# Fitting a nanobody around a leucine on a macro domain

A helical leucine lies at the heart of this site, touched by all three binding loops (CDRs) of the starting nanobody. It belongs to the target, a macro domain-containing protein from Clupeocephala, of which this may be a single domain. Every structure and outcome here is a computer prediction, with nothing measured in a lab.

Target sequence: MGEVGEEERSRLRDCYHHSLQKATDTKLRTVAFPCISTGIYGYPPEQAVHVALETVRKYLDEHHEKLDRVIFCVFLPTDKELYLKNLPLYFPSGESTHTHLNSSCFLVGE

Starting nanobody: QVQLQESGGGLVQAGDSLRLSCAASGRIDSRYVMGWFRQAPGKEREFVAASLRGTLVADSVKGRFTISRNNAKNTVYLQMNSLKPEDTAVYYCVAADYSSMYFPDEEESYDYWGQGTQVTVSS

Numbering runs sequentially along each chain rather than following an antibody scheme, and the target's leucine is L89. The starting nanobody is the first working design.

## 1. L52G and V57Y

In the binder's CDR2, L52 rests against target L89 and Y90, while V57 makes no lasting contact. What happens with L52G and V57Y together?

Predicted binding is reduced, and the mutant has no reliable placement. Glycine probably leaves a hydrophobic patch uncovered, though the tyrosine may contribute.

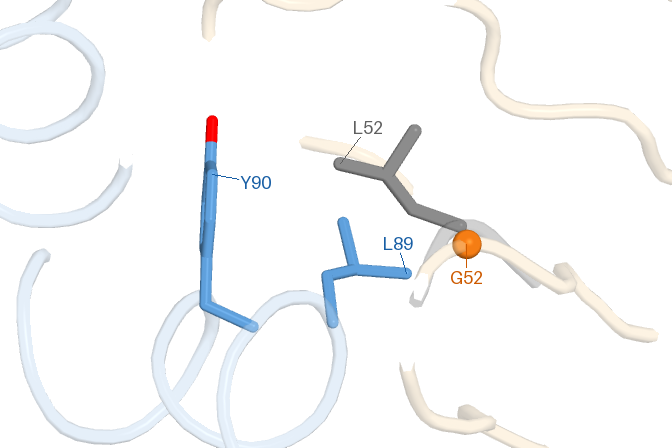
L52G beside target L89 and Y90, with the old side chain gray, the new residue orange and the target blue. Throughout, dashed lines are the polar contacts of just the one model drawn; a bond that most other predictions lack is treated as absent in the text.

## 2. V33M and G54R

Binder V33, in CDR1, touches target L89, and binder G54, in CDR2, shares a backbone hydrogen bond with that leucine. How do V33M and G54R fare?

Computed binding goes down, leaving the pose uncertain. Either longer side chain could crowd the leucine's surroundings.

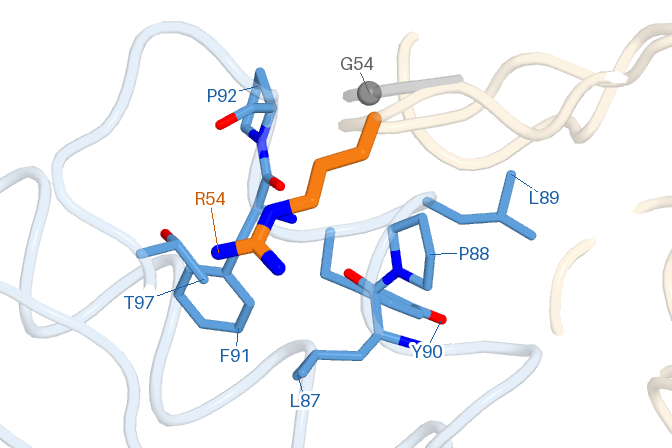
G54R overlaid on the earlier pose, near target L87 through P92.

## 3. G54E and P104E

Binder G54 bonds to target L89, while P104 in CDR3 lies against target K85 and L89. Do the acidic changes G54E and P104E suit a site containing lysine?

The modelled interface deteriorates sharply, with no dependable pose. Charge beside a leucine and the loss of proline's rigidity are both plausible costs.

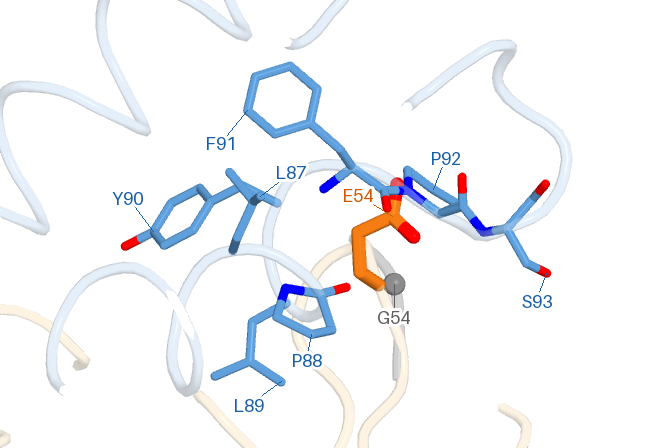
G54E overlaid on the earlier pose, near target L87 through S93.

## 4. G54F and Y98H

Binder Y98, in CDR3, touches target H50 and E54 and hydrogen-bonds to the latter. What if Y98H accompanies G54F, at the backbone contact with target L89?

Predicted binding is greatly reduced. The mutant cannot be placed with confidence, and this pair alone does not reveal which change is responsible.

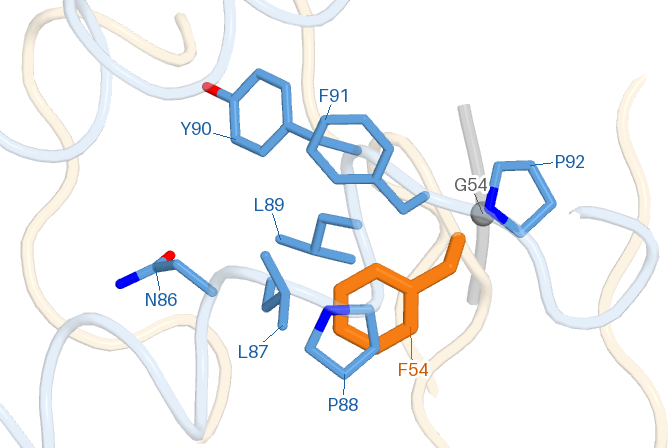
G54F overlaid on the earlier pose, near target N86 through P92.

## 5. G54R

What does G54R do alone, replacing the binder glycine that bonds to target L89?

Computed binding goes down steeply, and no clear pose emerges. Arginine is enough to do the damage without V33M, perhaps because it is too large for a place where two backbones meet.

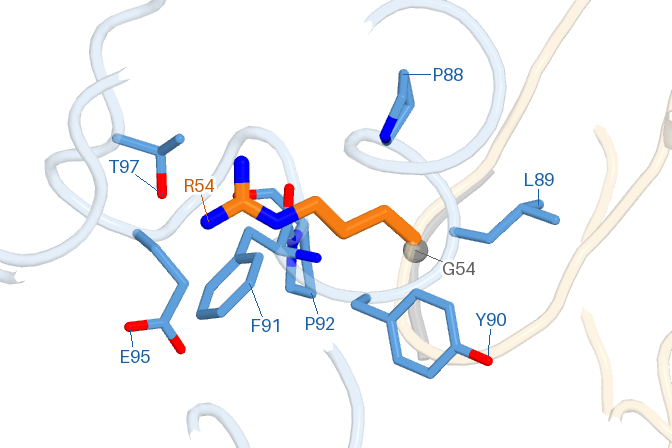
G54R overlaid on the earlier pose, near target P88 through P92, E95 and T97.

## 6. R53K and P104F

Binder R53, in CDR2, lies against target Y90 and the like-charged R57, forms a salt bridge with D61, and bonds to the L89 backbone. Binder P104 touches target K85 and L89. What follows from R53K with P104F?

The modelled interface deteriorates, and its geometry becomes uncertain. Lysine keeps the charge, so its different shape or the phenylalanine's bulk may be at fault.

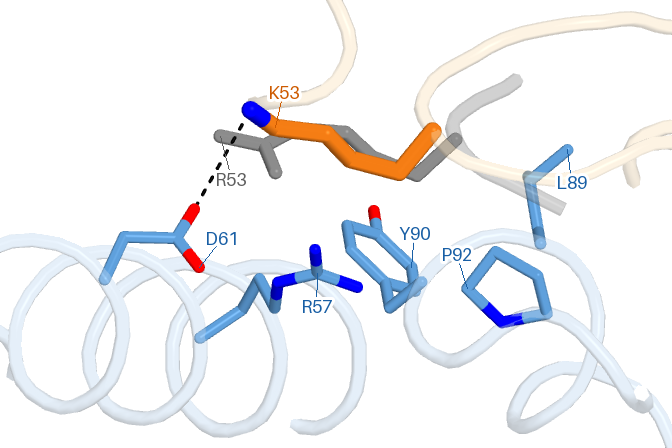
R53K with target R57, D61, L89, Y90 and P92.

## 7. G54F

Binder G54 meets target L89 in a largely hydrophobic stretch. Does G54F alone suit those surroundings?

Predicted binding is strongly reduced, with no trustworthy pose. Since phenylalanine and arginine both fare badly, size seems a likelier cause than charge.

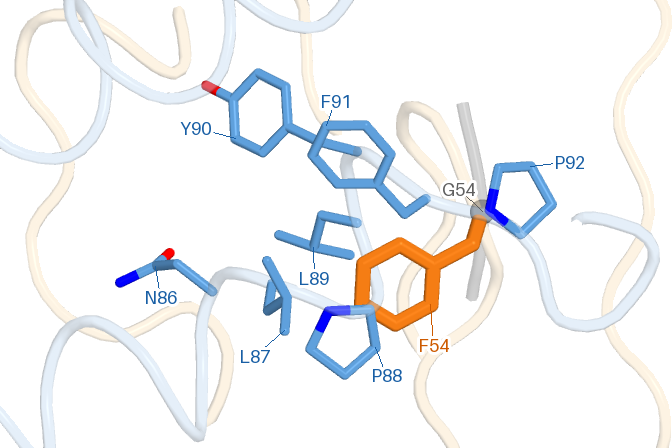
G54F superimposed on the earlier pose, beside target N86 through P92.

## 8. Y98H

How does Y98H fare by itself, replacing the binder tyrosine that touches target H50 and hydrogen-bonds to target E54?

Computed binding goes up, and this mutant becomes the working design. Histidine rests against target E54 and hydrogen-bonds to target Y90, suggesting that the smaller ring positions its polar group better. The loss in mutant 4 therefore points to G54F.

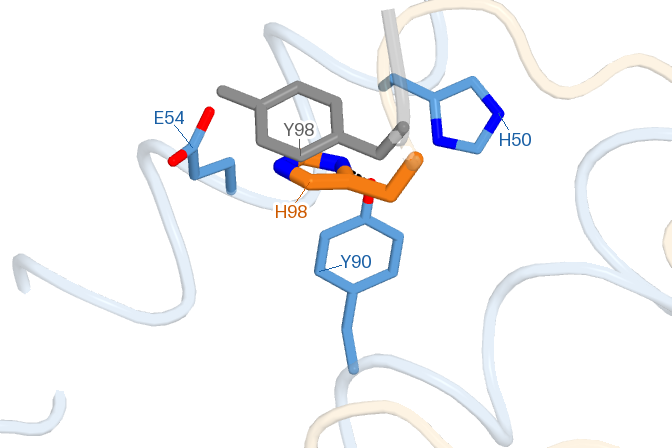
Y98H among target H50, E54 and Y90.

## 9. S99T

Binder S99, in CDR3, only grazes target H50. Does the extra methyl group of S99T matter?

Predicted binding is essentially unchanged. Threonine makes the same glancing contact, apparently too slight to count, and serine stays.

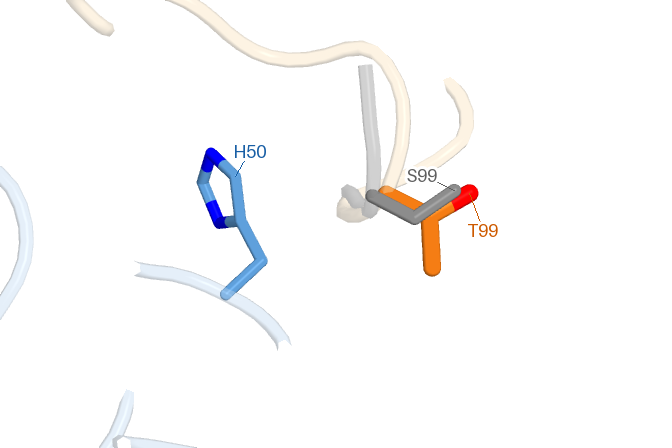
S99T beside target H50.

## 10. S30D

Binder S30, in CDR1, has no consistent partner on the target. What does a negative charge, through S30D, bring?

Computed binding holds about level, so serine is kept. Aspartate finds no partner either, probably because it is too far away.

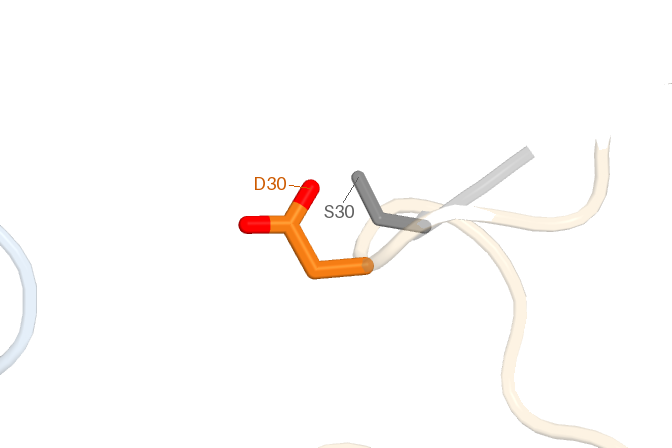
S30D, with no target residue near enough to draw.

## 11. R53L and A96G

Binder R53 now touches target R57, Y90 and P92, keeping its D61 salt bridge and L89 backbone bond. A96, in CDR3, has no regular target contact. What comes of R53L with A96G?

The modelled interface improves, and both changes enter the working design. Leucine retains the contacts with target R57, Y90 and L89. Binder L56 and S100 gain contacts with target P88 and Q47, respectively, while binder H98 and D105 stop packing against target E54 and K85. Relieving repulsion from R57 may outweigh the lost salt bridge, although A96G could also help by loosening CDR3.

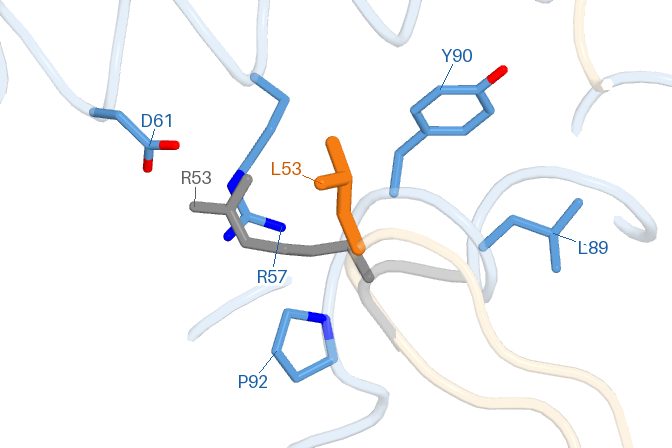
R53L with target R57, D61, L89, Y90 and P92.

## 12. Y102K

Binder Y102, in CDR3, touches and hydrogen-bonds to target E46, and has a backbone hydrogen bond to target N86. How does Y102K fare beside that glutamate?

Predicted binding is about unchanged, and tyrosine stays. Lysine still touches E46 and bonds to N86 but forms no salt bridge, and binder S100 loses target Q47. The contacts both residues share may be what matters.

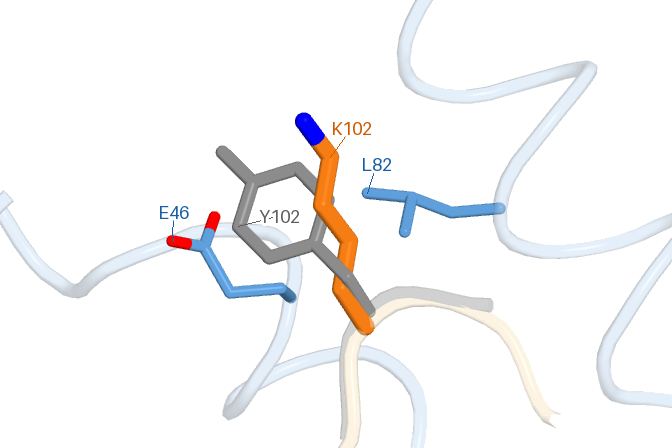
Y102K near target E46 and L82.

## 13. G54A and T55N

In CDR2, binder G54 and T55 pair backbone to backbone with target L89 and P88. What do G54A and T55N do?

Computed binding goes up, and the working design takes both. The two bonds persist, alanine nestles against target Y90, F91 and P92, and binder L53 gains a backbone hydrogen bond to target R57. A methyl group plausibly fills a space too tight for larger side chains, though asparagine's share cannot be separated.

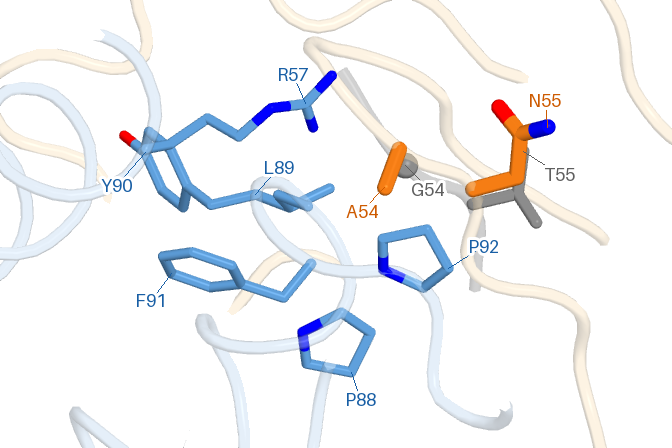
G54A and T55N with target R57 and P88 through P92.

## 14. A54I

Binder A54 bonds to target L89 and touches Y90, F91 and P92. How does this spot respond to the larger hydrophobic group of A54I?

The modelled interface deteriorates severely, with no convincing pose. Branched isoleucine probably overfills the space and forces the backbones apart.

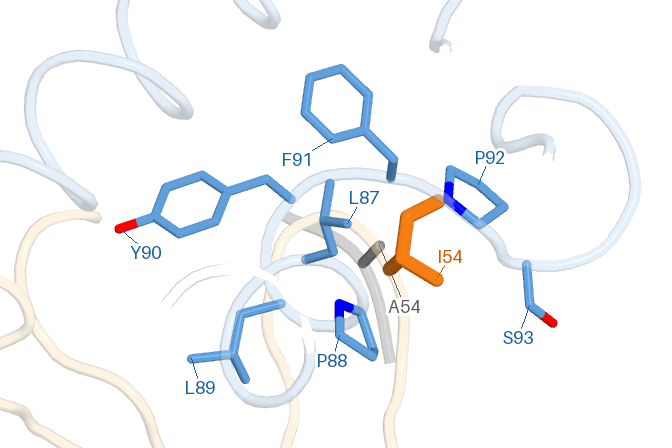
A54I overlaid on the earlier pose, near target L87 through S93.

## 15. L52T and S100E

Binder L52 covers target L89 and Y90, and S100 in CDR3 touches target Q47. What is the effect of L52T with S100E?

Predicted binding is much reduced, and the placement is unresolved. Threonine may cover the patch poorly, glutamate may repel target E46, or both.

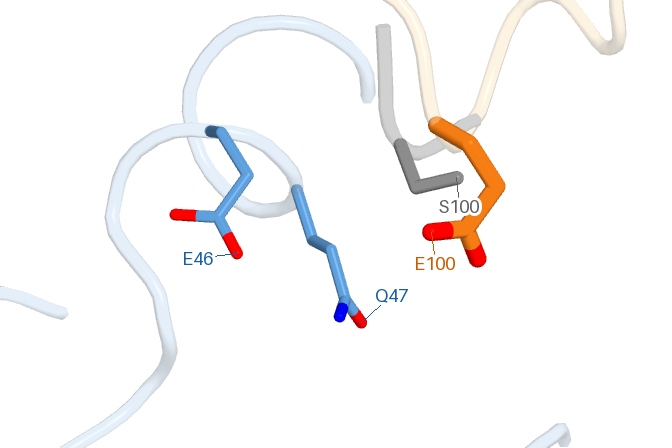
S100E overlaid on the earlier pose, beside target E46 and Q47.

## 16. L53A

Binder L53 leans on target R57 and Y90, with backbone hydrogen bonds to R57 and L89. What happens when L53A shortens it?

Computed binding goes down heavily, without a settled pose. Arginine and leucine both offer a stretch of hydrocarbon to those neighbours, which alanine is probably too short to reach.

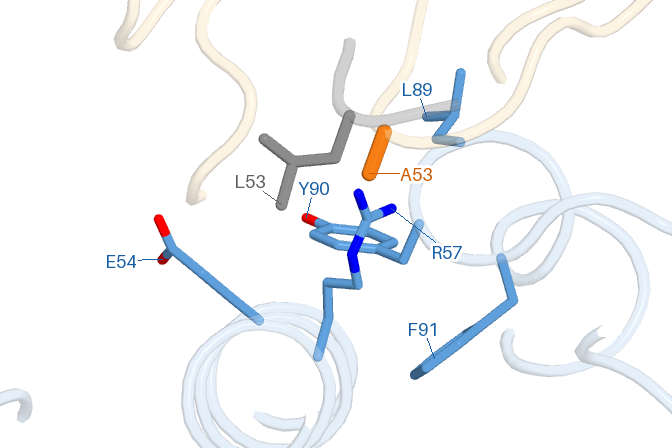
L53A overlaid on the earlier pose, with target E54, R57 and L89 through F91.

## 17. A54I and S99D

Binder A54 sits against target Y90 through P92, while binder S99 brushes target R9, E46, Q47 and H50. How does A54I behave alongside S99D?

Predicted binding is greatly reduced, and the contacts cannot be read reliably. A54I alone causes a large loss, so the aspartate's effect remains unknown.

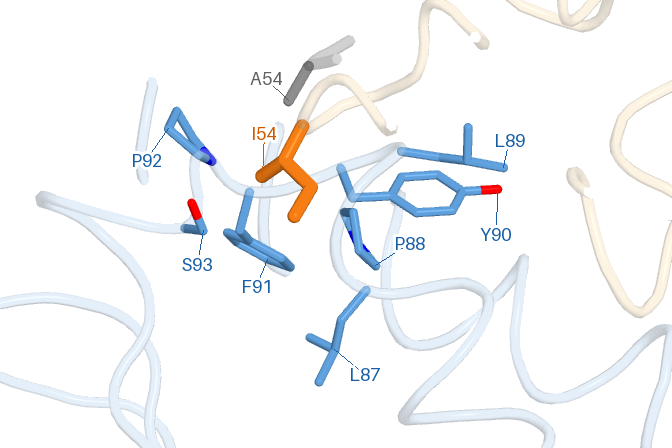
A54I superimposed on the earlier pose, beside target L87 through S93.

## 18. L52D and S100A

With binder L52 against target L89 and Y90, and binder S100 against target Q47, what do L52D and S100A produce?

The modelled interface deteriorates drastically, leaving no assured pose. Burying a charge against hydrophobic residues is the likely cost. Every mutant replacing L52 loses ground, though each carries a second change.

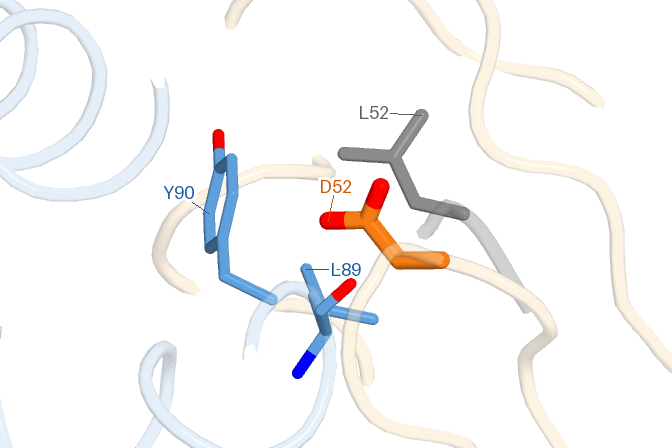
L52D overlaid on the earlier pose, beside target L89 and Y90.

## What this target wants from a binder

The best design is mutant 13, carrying R53L, G54A, T55N, A96G and Y98H. Its predicted binding is greatly improved over the start, and its interface is modelled with moderate confidence.

Final sequence: QVQLQESGGGLVQAGDSLRLSCAASGRIDSRYVMGWFRQAPGKEREFVAASLLANLVADSVKGRFTISRNNAKNTVYLQMNSLKPEDTAVYYCVAGDHSSMYFPDEEESYDYWGQGTQVTVSS

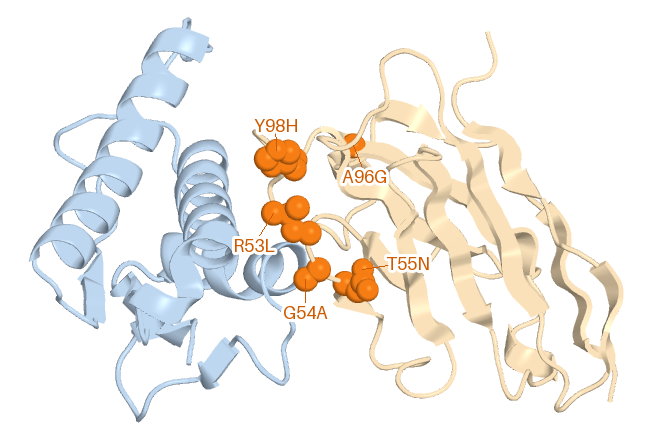
The final complex, with the target pale blue, the binder pale orange and side chains that differ from the start as orange spheres.

The predictions favor hydrophobic cover for target L89 and Y90, supplied by binder V33, L52, L53 and P104, with binder positions 53 to 55 bonding to the target backbone at P88 and L89. They prefer an uncharged side chain of leucine's reach at 53 and a small alanine at 54, although each arrives with a companion change. At 98 they favor histidine, hydrogen-bonded to target Y90.

Further along CDR3, the modelled F103 lies against target E81, L82 and K85, and binder D105 forms a salt bridge with K85, but neither is tested. The changes tried at binder 30, 99 and 102 make little difference.

The predictions argue against bulky side chains at binder 54, against trimming 53 to alanine and, less certainly, against small or polar replacements for L52 or giving up P104.